The target is bacterial molybdopterin converting factor subunit 1.

Target sequence: MKTVTIRYFAVLRERRGLAVEQKTTSCETVRELVDTLIAEHRLGLPSALIRVAIDHEFVDPADPLQEGSELVLIPPVAGG

Starting antibody Fv, numbered sequentially along each chain: VH: EVTLKESGPALVKPTQTLTLTCTFSGFSLSTTRVNVGWIRQPPGKALEWLANILWKGGKNYNPSLKNRLTISKDTSKNQVVLTMTNMDPVDTATYYCARGLSSRRNVWGQGTMVTVSS VL: DIQMTQSPSSLSASVGDRVTITCLASEDLDAFLAWYQQKPGKAPKLLIYAAILLKSGVPSRFSGSGSGTDYTLTISSLQPEDFATYYCQQYLFLPLTFGGGTKVEIK

Predicted starting complex, target first:
Amino acid sequence: MKTVTIRYFAVLRERRGLAVEQKTTSCETVRELVDTLIAEHRLGLPSALIRVAIDHEFVDPADPLQEGSELVLIPPVAGG
Amino acid sequence: EVTLKESGPALVKPTQTLTLTCTFSGFSLSTTRVNVGWIRQPPGKALEWLANILWKGGKNYNPSLKNRLTISKDTSKNQVVLTMTNMDPVDTATYYCARGLSSRRNVWGQGTMVTVSS
Amino acid sequence: DIQMTQSPSSLSASVGDRVTITCLASEDLDAFLAWYQQKPGKAPKLLIYAAILLKSGVPSRFSGSGSGTDYTLTISSLQPEDFATYYCQQYLFLPLTFGGGTKVEIK
């Protein structure tokens, strides 16, 4: 189990209803986490359209999910 | 229990190169995916971020010092190393290494005082 | 570089007092803001990250608030062990930058 911080921007923030949250998850990859969030919160975008950044770097969907990381979810329309 | 320990010379002469080593205990750099950074604090003054090395190997440097700094990671020794060239008395400070700066996994070393004087 | 202005630079308060420390950023940080406590001769200790989230083990008397450029650290009932210097730190922009610190003295 990992605890991570998730930041939602633009339409993702609007649909989630909050800007930042902590989540404890068994997800092993960034993709698994994003897919879980889309399903749980009905975010309405395919994960392929959501970019994730950690610590000022875009990460690959297949990258392992790091305990204590702060993930920034960026939808395709950045003007939010 | 996770601990970080800075090591290096306590006294450095002007123009010399400073090398500081951060040694990790209670976790392994080879198996734990964490970012590591260096921060300094001149006596009685505020904290100043110097550099970090990211889990995937990316490196970031404070641009005011970037030509003087090199950061590297040696996972076999469980160490992160900072090198700072052309030391000057104004660089006198306590130097800290920290894991996961700004994150819930944040841990700091105890710091090491480096004095730069003739 | 993002400039971080803390106020006050120092304050004195009694045990049990509510203490408020402010941090103003030169740019909108979107809550990419951390607070640290540093006791004399010791390394800083993270208290709060993401402007509002307490690190595990931090007493609940500490809280963070704010948004945009304006952020606040509050200690609801000051304890003797809270004598320290407090730093805010932004982590949205590189280089990472700290505020100048607020020294809290216990009367």
């Amino acid at each position: 189990m990992k605890t991570v911080t998730i930041r939602y921007f633009a339409v993702l923030r609007e649909r989630r209803g909050l800007a930042v949250e902590q989540k404890t998850t068994s997800c092993e990859t960034v993709r698994e986490l994003v897919d879980t969030l889309i399903a749980e919160h009905r975010l309405g975008l395919p994960s392929a359209l959501i970019r994730v950044a950690i610590d000022h770097e875009f990460v690959d969907p297949a990258d392992p999910l790091q305990e204590g990381s702060e993930l920034v979810l960026i939808p395709p329309v950045a003007g939010g | 229990e996770v601990t970080l320990k800075e090591s290096g010379p306590a006294l450095v002469k002007p123009t010399q190169t400073l090398t500081l080593t951060c040694t990790f205990s209670g976790f392994s750099l080879s198996t734990t995916r964490v970012n590591v950074g260096w921060i300094r604090q001149p006596p009685g003054k505020a904290l100043e971020w110097l550099a970090n090395i990211l889990w995937k190997g990316g490196k970031n440097y404070n641009p005011s010092l970037k030509n003087r700094l090199t950061i590297s990671k040696d996972t076999s020794k469980n160490q992160v190393v900072l090198t700072m060239t052309n030391m000057d008395p104004v660089d006198t400070a306590t130097y800290y290494c920290a894991r996961g700066l700004s994150s819930r996994r944040n841990v700091w070393g105890q710091g090491t005082m480096v004095t730069v004087s003739s | 570089d993002i400039q971080m202005t803390q106020s006050p630079s120092s304050l004195s308060a009694s045990v049990g007092d509510r203490v408020t420390i402010t941090c103003l950023a030169s740019e909108d940080l979107d809550a990419f803001l951390a607070w640290y406590q540093q006791k004399p001769g010791k390394a800083p200790k993270l208290l709060i990250y993401a402007a509002i989230l307490l690190k595990s083990g931090v007493p609940s008397r500490f809280s963070g608030s704010g948004s945009g450029t304006d952020y606040t650290l509050t200690i609801s009932s000051l304890q003797p062990e809270d004598f320290a210097t407090y730093y805010c730190q932004q982590y949205l922009f590189l280089p990472l930058t700290f505020g100048g610190g607020t020294k809290v003295e216990i009367k």

Every structure and every effect on binding described here is a computational prediction, not a measurement.

The first trial makes the heavy-chain substitution R104E, and the variant is predicted to lose much of its affinity. In the starting design, our initial reference, this CDR-H3 arginine forms a salt bridge with target Glu67 and rests against Thr3 and Gly68. The variant has no reliably predicted pose to inspect, but putting a negative charge beside Glu67 probably turns attraction into repulsion. Arg104 stays.

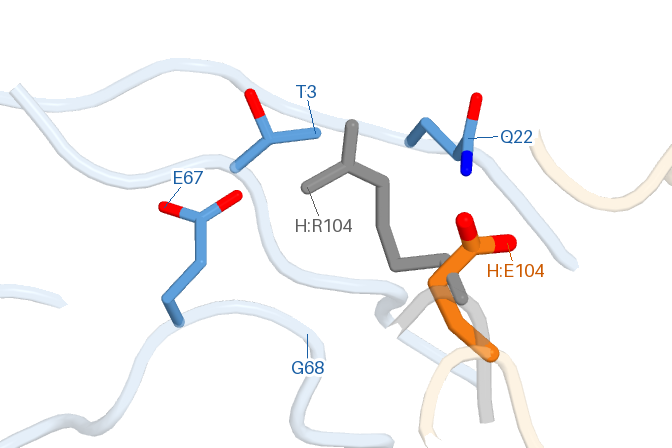
Heavy-chain R104E near target Thr3, Gln22, Glu67 and Gly68, with the old side chain in gray, the new one in orange and target residues in blue. Dashes in these pictures mark polar contacts in a single prediction; only those that persist from model to model count as bonds in the text.

Next door, heavy-chain R105N gives a variant expected to associate with the target more readily than the reference. The arginine simply lies against target Glu67 and Gly68. Asparagine keeps the Gly68 contact and hydrogen-bonds to the backbone of Glu67, suggesting that a short polar group suits this spot better than a second positive charge. This variant becomes the reference.

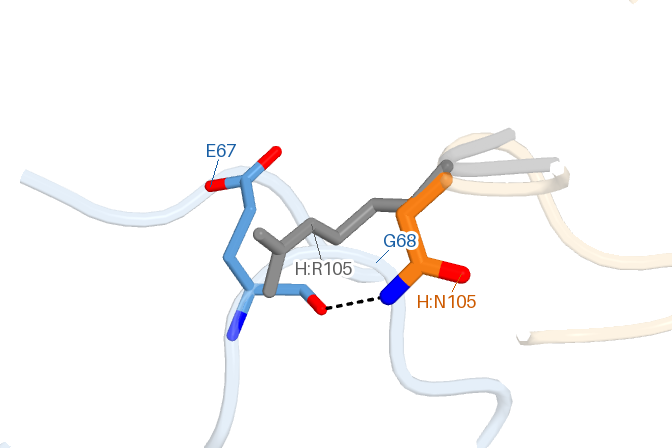
Heavy-chain R105N beside target Glu67 and Gly68.

When heavy-chain N35S is introduced in CDR-H1, the modelled complex is tighter. Asparagine touches target Asp55 and hydrogen-bonds to it, while serine bonds to it through both side chain and backbone. The smaller residue may let the aspartate settle closer to the main chain. N35S is carried forward.

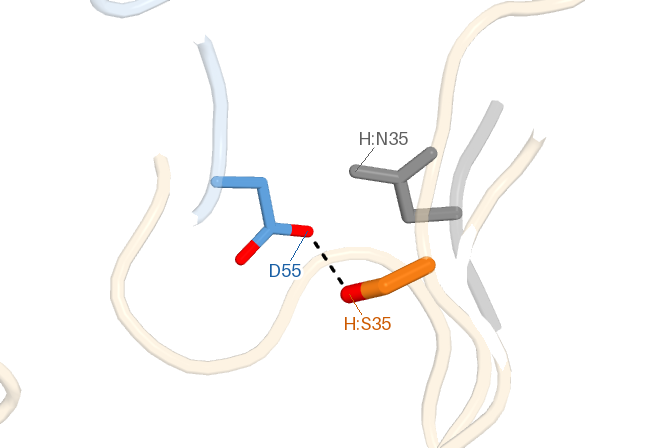
Heavy-chain N35S beside target Asp55.

Against the target, the heavy-chain K56N variant is predicted to perform worse than the reference. This CDR-H2 lysine forms salt bridges with target Asp60 and Asp63, lies along Glu57 and bonds to that glutamate through its own backbone. Asparagine only grazes Glu57. Other contacts shift too, but the likely cost is the loss of reach and charge at an acidic loop. Lys56 stays.

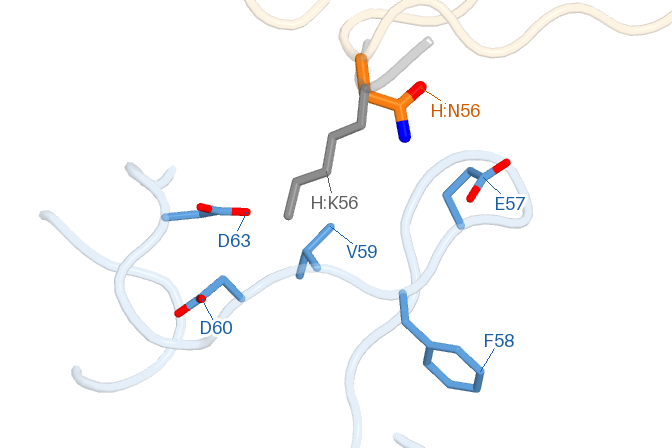
Heavy-chain K56N with target Glu57, Phe58, Val59, Asp60 and Asp63.

With heavy-chain W55S, the binder is expected to hold the target more avidly. For all its size, this CDR-H2 tryptophan hardly meets target Glu57 and Asp63. Serine makes a backbone hydrogen bond to Glu57, and heavy-chain Lys56 gains a bond to the backbone of target Phe58, although heavy-chain Thr31 loses one to target Gln66. Removing the ring may help the two loops fit together. This is the new reference.

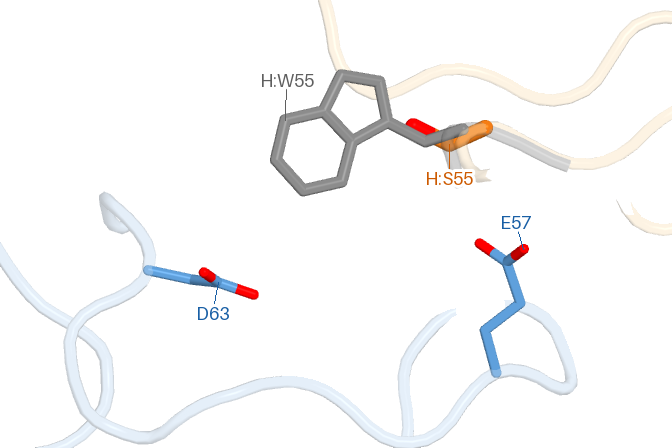
Heavy-chain W55S near target Glu57 and Asp63.

Heavy-chain K56G, compared with the reference, is predicted to reduce affinity sharply. The lysine's contacts with target Glu57, Phe58 and Asp63 disappear, and the antibody adopts a different pose, with the glycine backbone bonded to target Asp60. As with asparagine, the long cationic side chain seems to be missed, and glycine may also loosen the loop. The substitution is dropped.

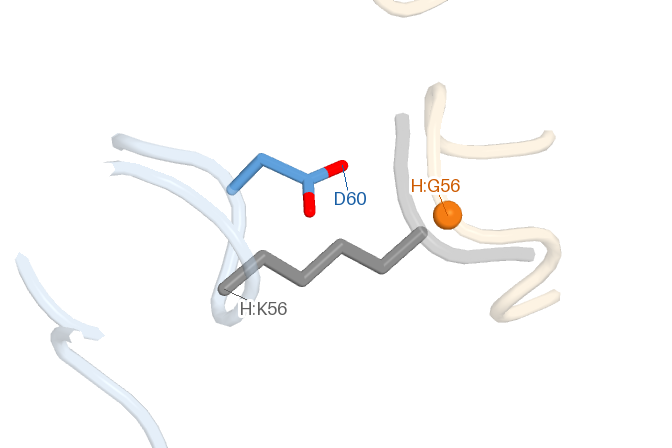
Heavy-chain K56G near target Asp60, with the old binder laid onto the new pose.

The heavy-chain R33L variant is predicted to keep the affinity of the reference. In CDR-H1, arginine contacts target Ile54 and hydrogen-bonds to the backbone of Pro64, whereas leucine leans on target Asp63. Both bond to target Gln66 through their own backbone, which may explain why such different side chains are tolerated. With no gain, Arg33 remains.

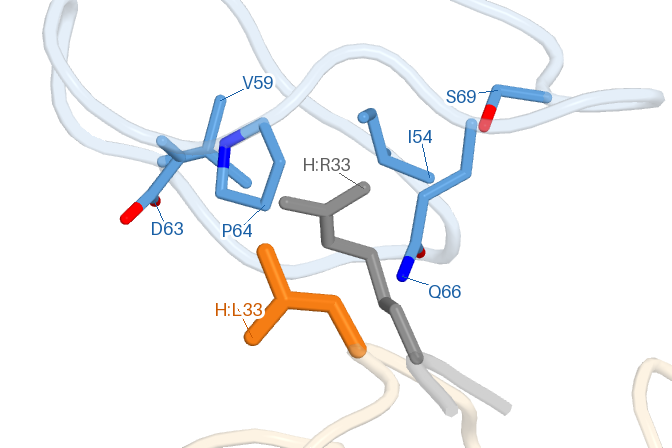
Heavy-chain R33L among target Ile54, Val59, Asp63, Pro64, Gln66 and Ser69.

Heavy-chain L54F yields a variant computed to associate far less readily. The CDR-H2 leucine sits against target Glu57, while phenylalanine meets target Phe58, Val59 and Asp60 in an altered binding pose. The ring plausibly does not fit the original arrangement, so touching more residues brings no benefit. Leu54 is retained.

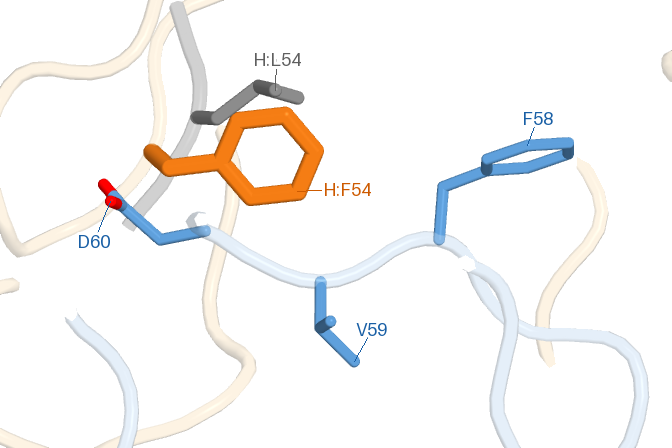
Heavy-chain L54F near target Phe58, Val59 and Asp60, with the old binder laid onto the new pose.

When light-chain L53F and L94F are introduced together, the predicted complex is tighter. In CDR-L2, Leu53 reaches only target Gln22, but phenylalanine spreads across the strand residues Thr5, Val20, Glu21 and Gln22. In CDR-L3, position 94 contacts target His56 before and after, while light-chain Leu92 loses its backbone bond to that histidine. The broader coverage at 53 is an appealing explanation, but this trial cannot separate the two substitutions. Both enter the reference.

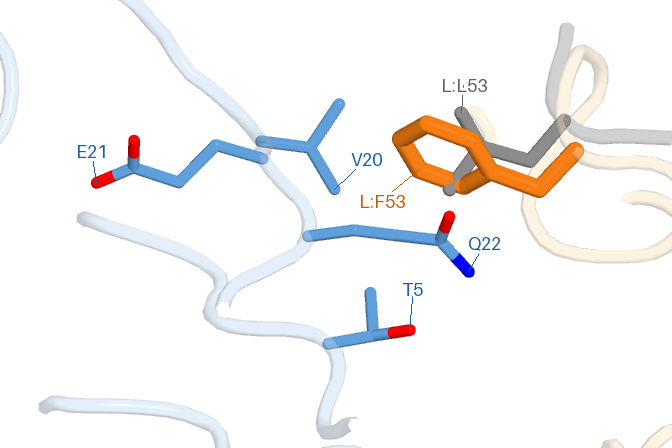
Light-chain L53F with target Thr5, Val20, Glu21 and Gln22.

The heavy-chain S55K variant is expected to perform on par with the reference. Lysine makes the same backbone hydrogen bond to target Glu57 as serine and adds no salt bridge, despite the acidic surroundings. What seems to count here is that main-chain bond, which tryptophan lacked. Ser55 stays.

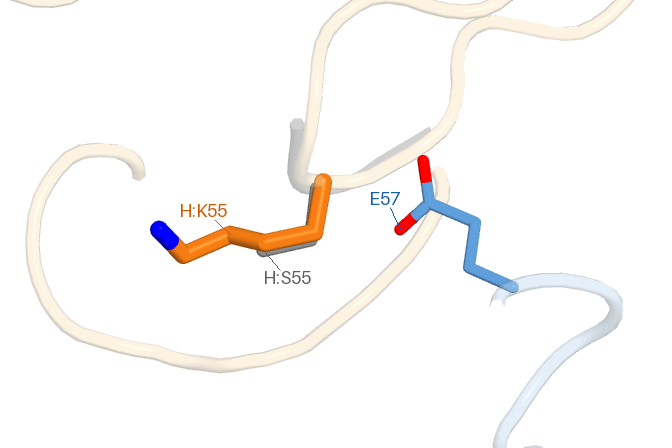
Heavy-chain S55K beside target Glu57.

With light-chain L92W, the antibody is predicted to bind much as before. This CDR-L3 leucine only brushes target His56, and tryptophan finds a partner in target Phe9. Aromatic rings often pair favorably, but the contacts do not explain why this pairing brings no gain. The reference keeps Leu92.

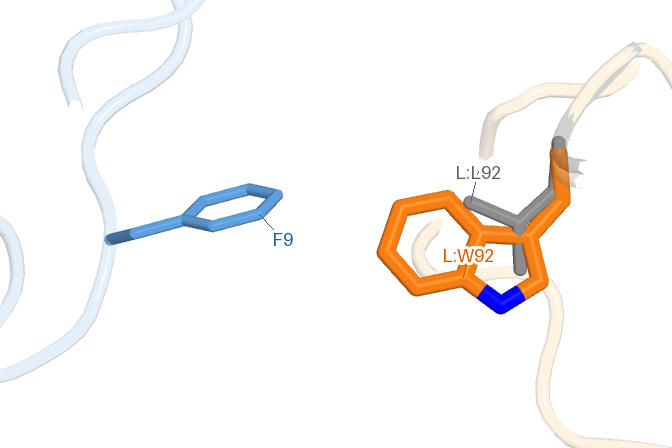
Light-chain L92W beside target Phe9.

Light-chain A50R is predicted to reduce affinity greatly compared with the reference. The CDR-L2 alanine sits just within reach of target Arg7 and Glu70. With arginine, the antibody cannot be placed on the target with confidence. Crowding is a reasonable guess at the cause, perhaps with repulsion from Arg7. Ala50 is kept.

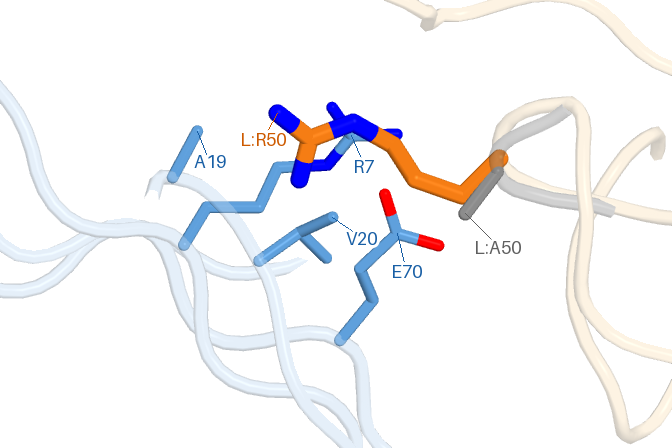
Light-chain A50R near target Arg7, Ala19, Val20 and Glu70, with the variant laid onto the earlier design's pose.

The variant combining heavy-chain L54G and N106D is expected to lose affinity. Glycine gives up most of leucine's contact with target Glu57, while position 106 in CDR-H3 has no steady target contact in either form. That loop's contacts shift nonetheless: heavy-chain Arg104 lets go of target Thr3, Glu67 and Gly68, as heavy-chain Leu101 and Ser102 pick up target Gly68 and Glu70. Either substitution could be responsible, and neither is kept.

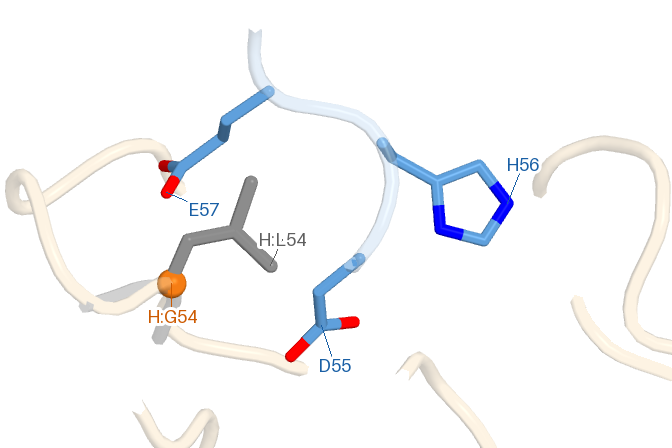
Heavy-chain L54G with target Asp55, His56 and Glu57.

Light-chain L96Y produces a variant modelled to associate as readily as the reference. The CDR-L3 leucine scarcely reaches target His56, whereas tyrosine presses against it and adds a hydrogen bond. The cost of taking polar groups out of water may cancel the benefit. Leu96 remains.

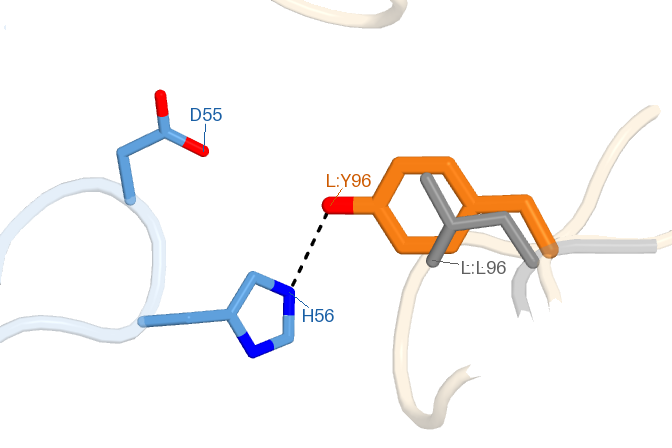
Light-chain L96Y near target Asp55 and His56.

When heavy-chain K56G and light-chain F94I are introduced, the computed complex is far weaker. The pose changes, with glycine bonding through its backbone to target Asp60 in place of lysine's contacts with Glu57 and Phe58. Isoleucine meets target Arg51, where phenylalanine had rested on His56. K56G alone was very damaging in an earlier reference, so it may be enough to explain this result, and the share of F94I is unknown. Both are dropped.

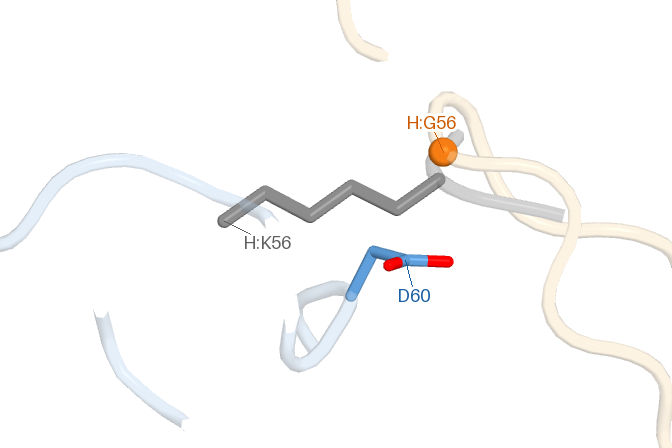
Heavy-chain K56G and target Asp60, with the old binder laid onto the new pose.

The variant with light-chain D30Q and A50Y is predicted to perform far worse than the reference. In CDR-L1, glutamine keeps the backbone bond to target Arg7 but loses aspartate's salt bridge with Arg13. Tyrosine at 50 reaches target Thr5, Val20 and Glu70, yet light-chain Ala31 and Tyr91 lose their hydrogen bonds to target Arg7, and Tyr91 also loses its bond to Glu70. Bulk at 50 may disrupt this network, which would fit A50R, though the lost charge could matter too. Neither substitution is carried forward.

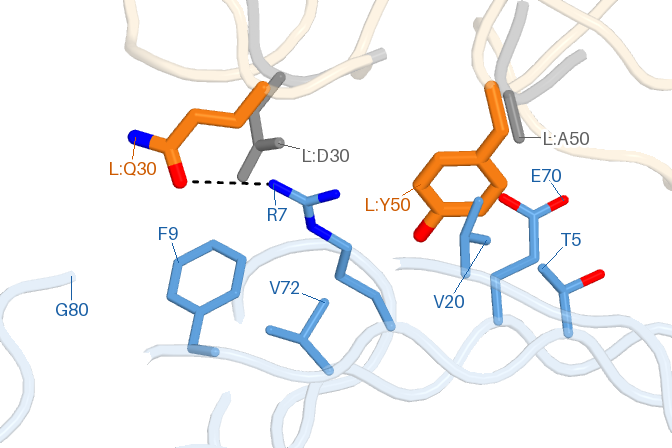
Light-chain A50Y and D30Q with target Thr5, Arg7, Phe9, Val20, Glu70, Val72 and Gly80.

With light-chain F94N, the binder is expected to hold the target less avidly. Phenylalanine lies against the ring of target His56, which the smaller, polar asparagine only skims. This suggests that the position needs a sizeable nonpolar surface, though it does not show that phenylalanine beats the original leucine. Phe94 stays.

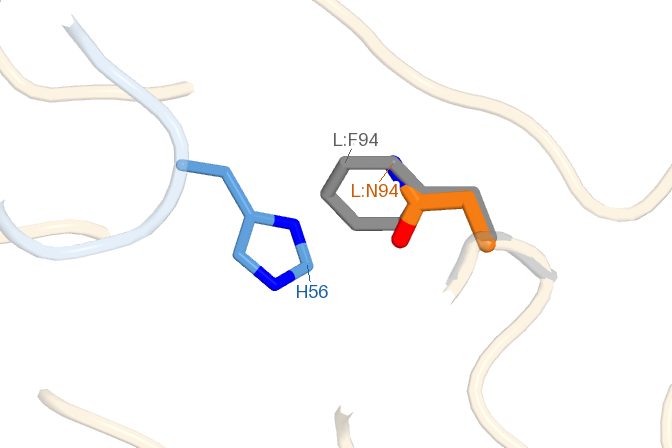
Light-chain F94N beside target His56.

The best design overall carries heavy-chain N35S, W55S and R105N with light-chain L53F and L94F. It is predicted to bind far better than the starting antibody, and its interface is modelled with confidence.

Final sequence: VH: EVTLKESGPALVKPTQTLTLTCTFSGFSLSTTRVSVGWIRQPPGKALEWLANILSKGGKNYNPSLKNRLTISKDTSKNQVVLTMTNMDPVDTATYYCARGLSSRNNVWGQGTMVTVSS VL: DIQMTQSPSSLSASVGDRVTITCLASEDLDAFLAWYQQKPGKAPKLLIYAAIFLKSGVPSRFSGSGSGTDYTLTISSLQPEDFATYYCQQYLFFPLTFGGGTKVEIK

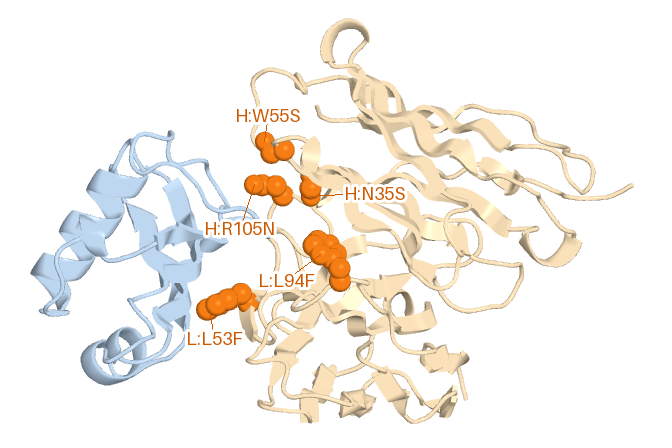
The whole final complex, with the target in pale blue, the binder in pale orange and side chains that differ from the start as orange spheres.

Along the target's acidic loop from Asp55 to Glu67, the predictions favor well-placed positive charges alongside small polar residues. On the heavy chain, that means Lys56 against target Glu57 and Phe58, Arg104 paired with target Glu67, and Ser35 and Asn105 hydrogen-bonding to target Asp55 and the Glu67 backbone, respectively. Leucine is the favored choice at heavy-chain 54. Heavy-chain positions 33 and 55 bond through their backbones and allow more freedom: arginine or leucine at 33, and serine or lysine at 55.

On the light chain, the predictions favor nonpolar surface at 53 and 94, with phenylalanines covering the target's strands and His56. They also favor keeping light-chain Ala50 small and preserving the nearby network, in which light-chain Asp30, Ala31, Phe32 and Tyr91 surround target Arg7, Asp30 pairs with target Arg13, and Tyr91 bonds to target Glu70.

The changes they disfavor are a negative charge at heavy-chain 104, a short neutral residue at heavy-chain 56, large rings at heavy-chain 54 or 55, bulk at light-chain 50 and a small polar residue at light-chain 94. Aromatic residues at light-chain 92 or 96 are tolerated, but their extra contacts add no predicted affinity.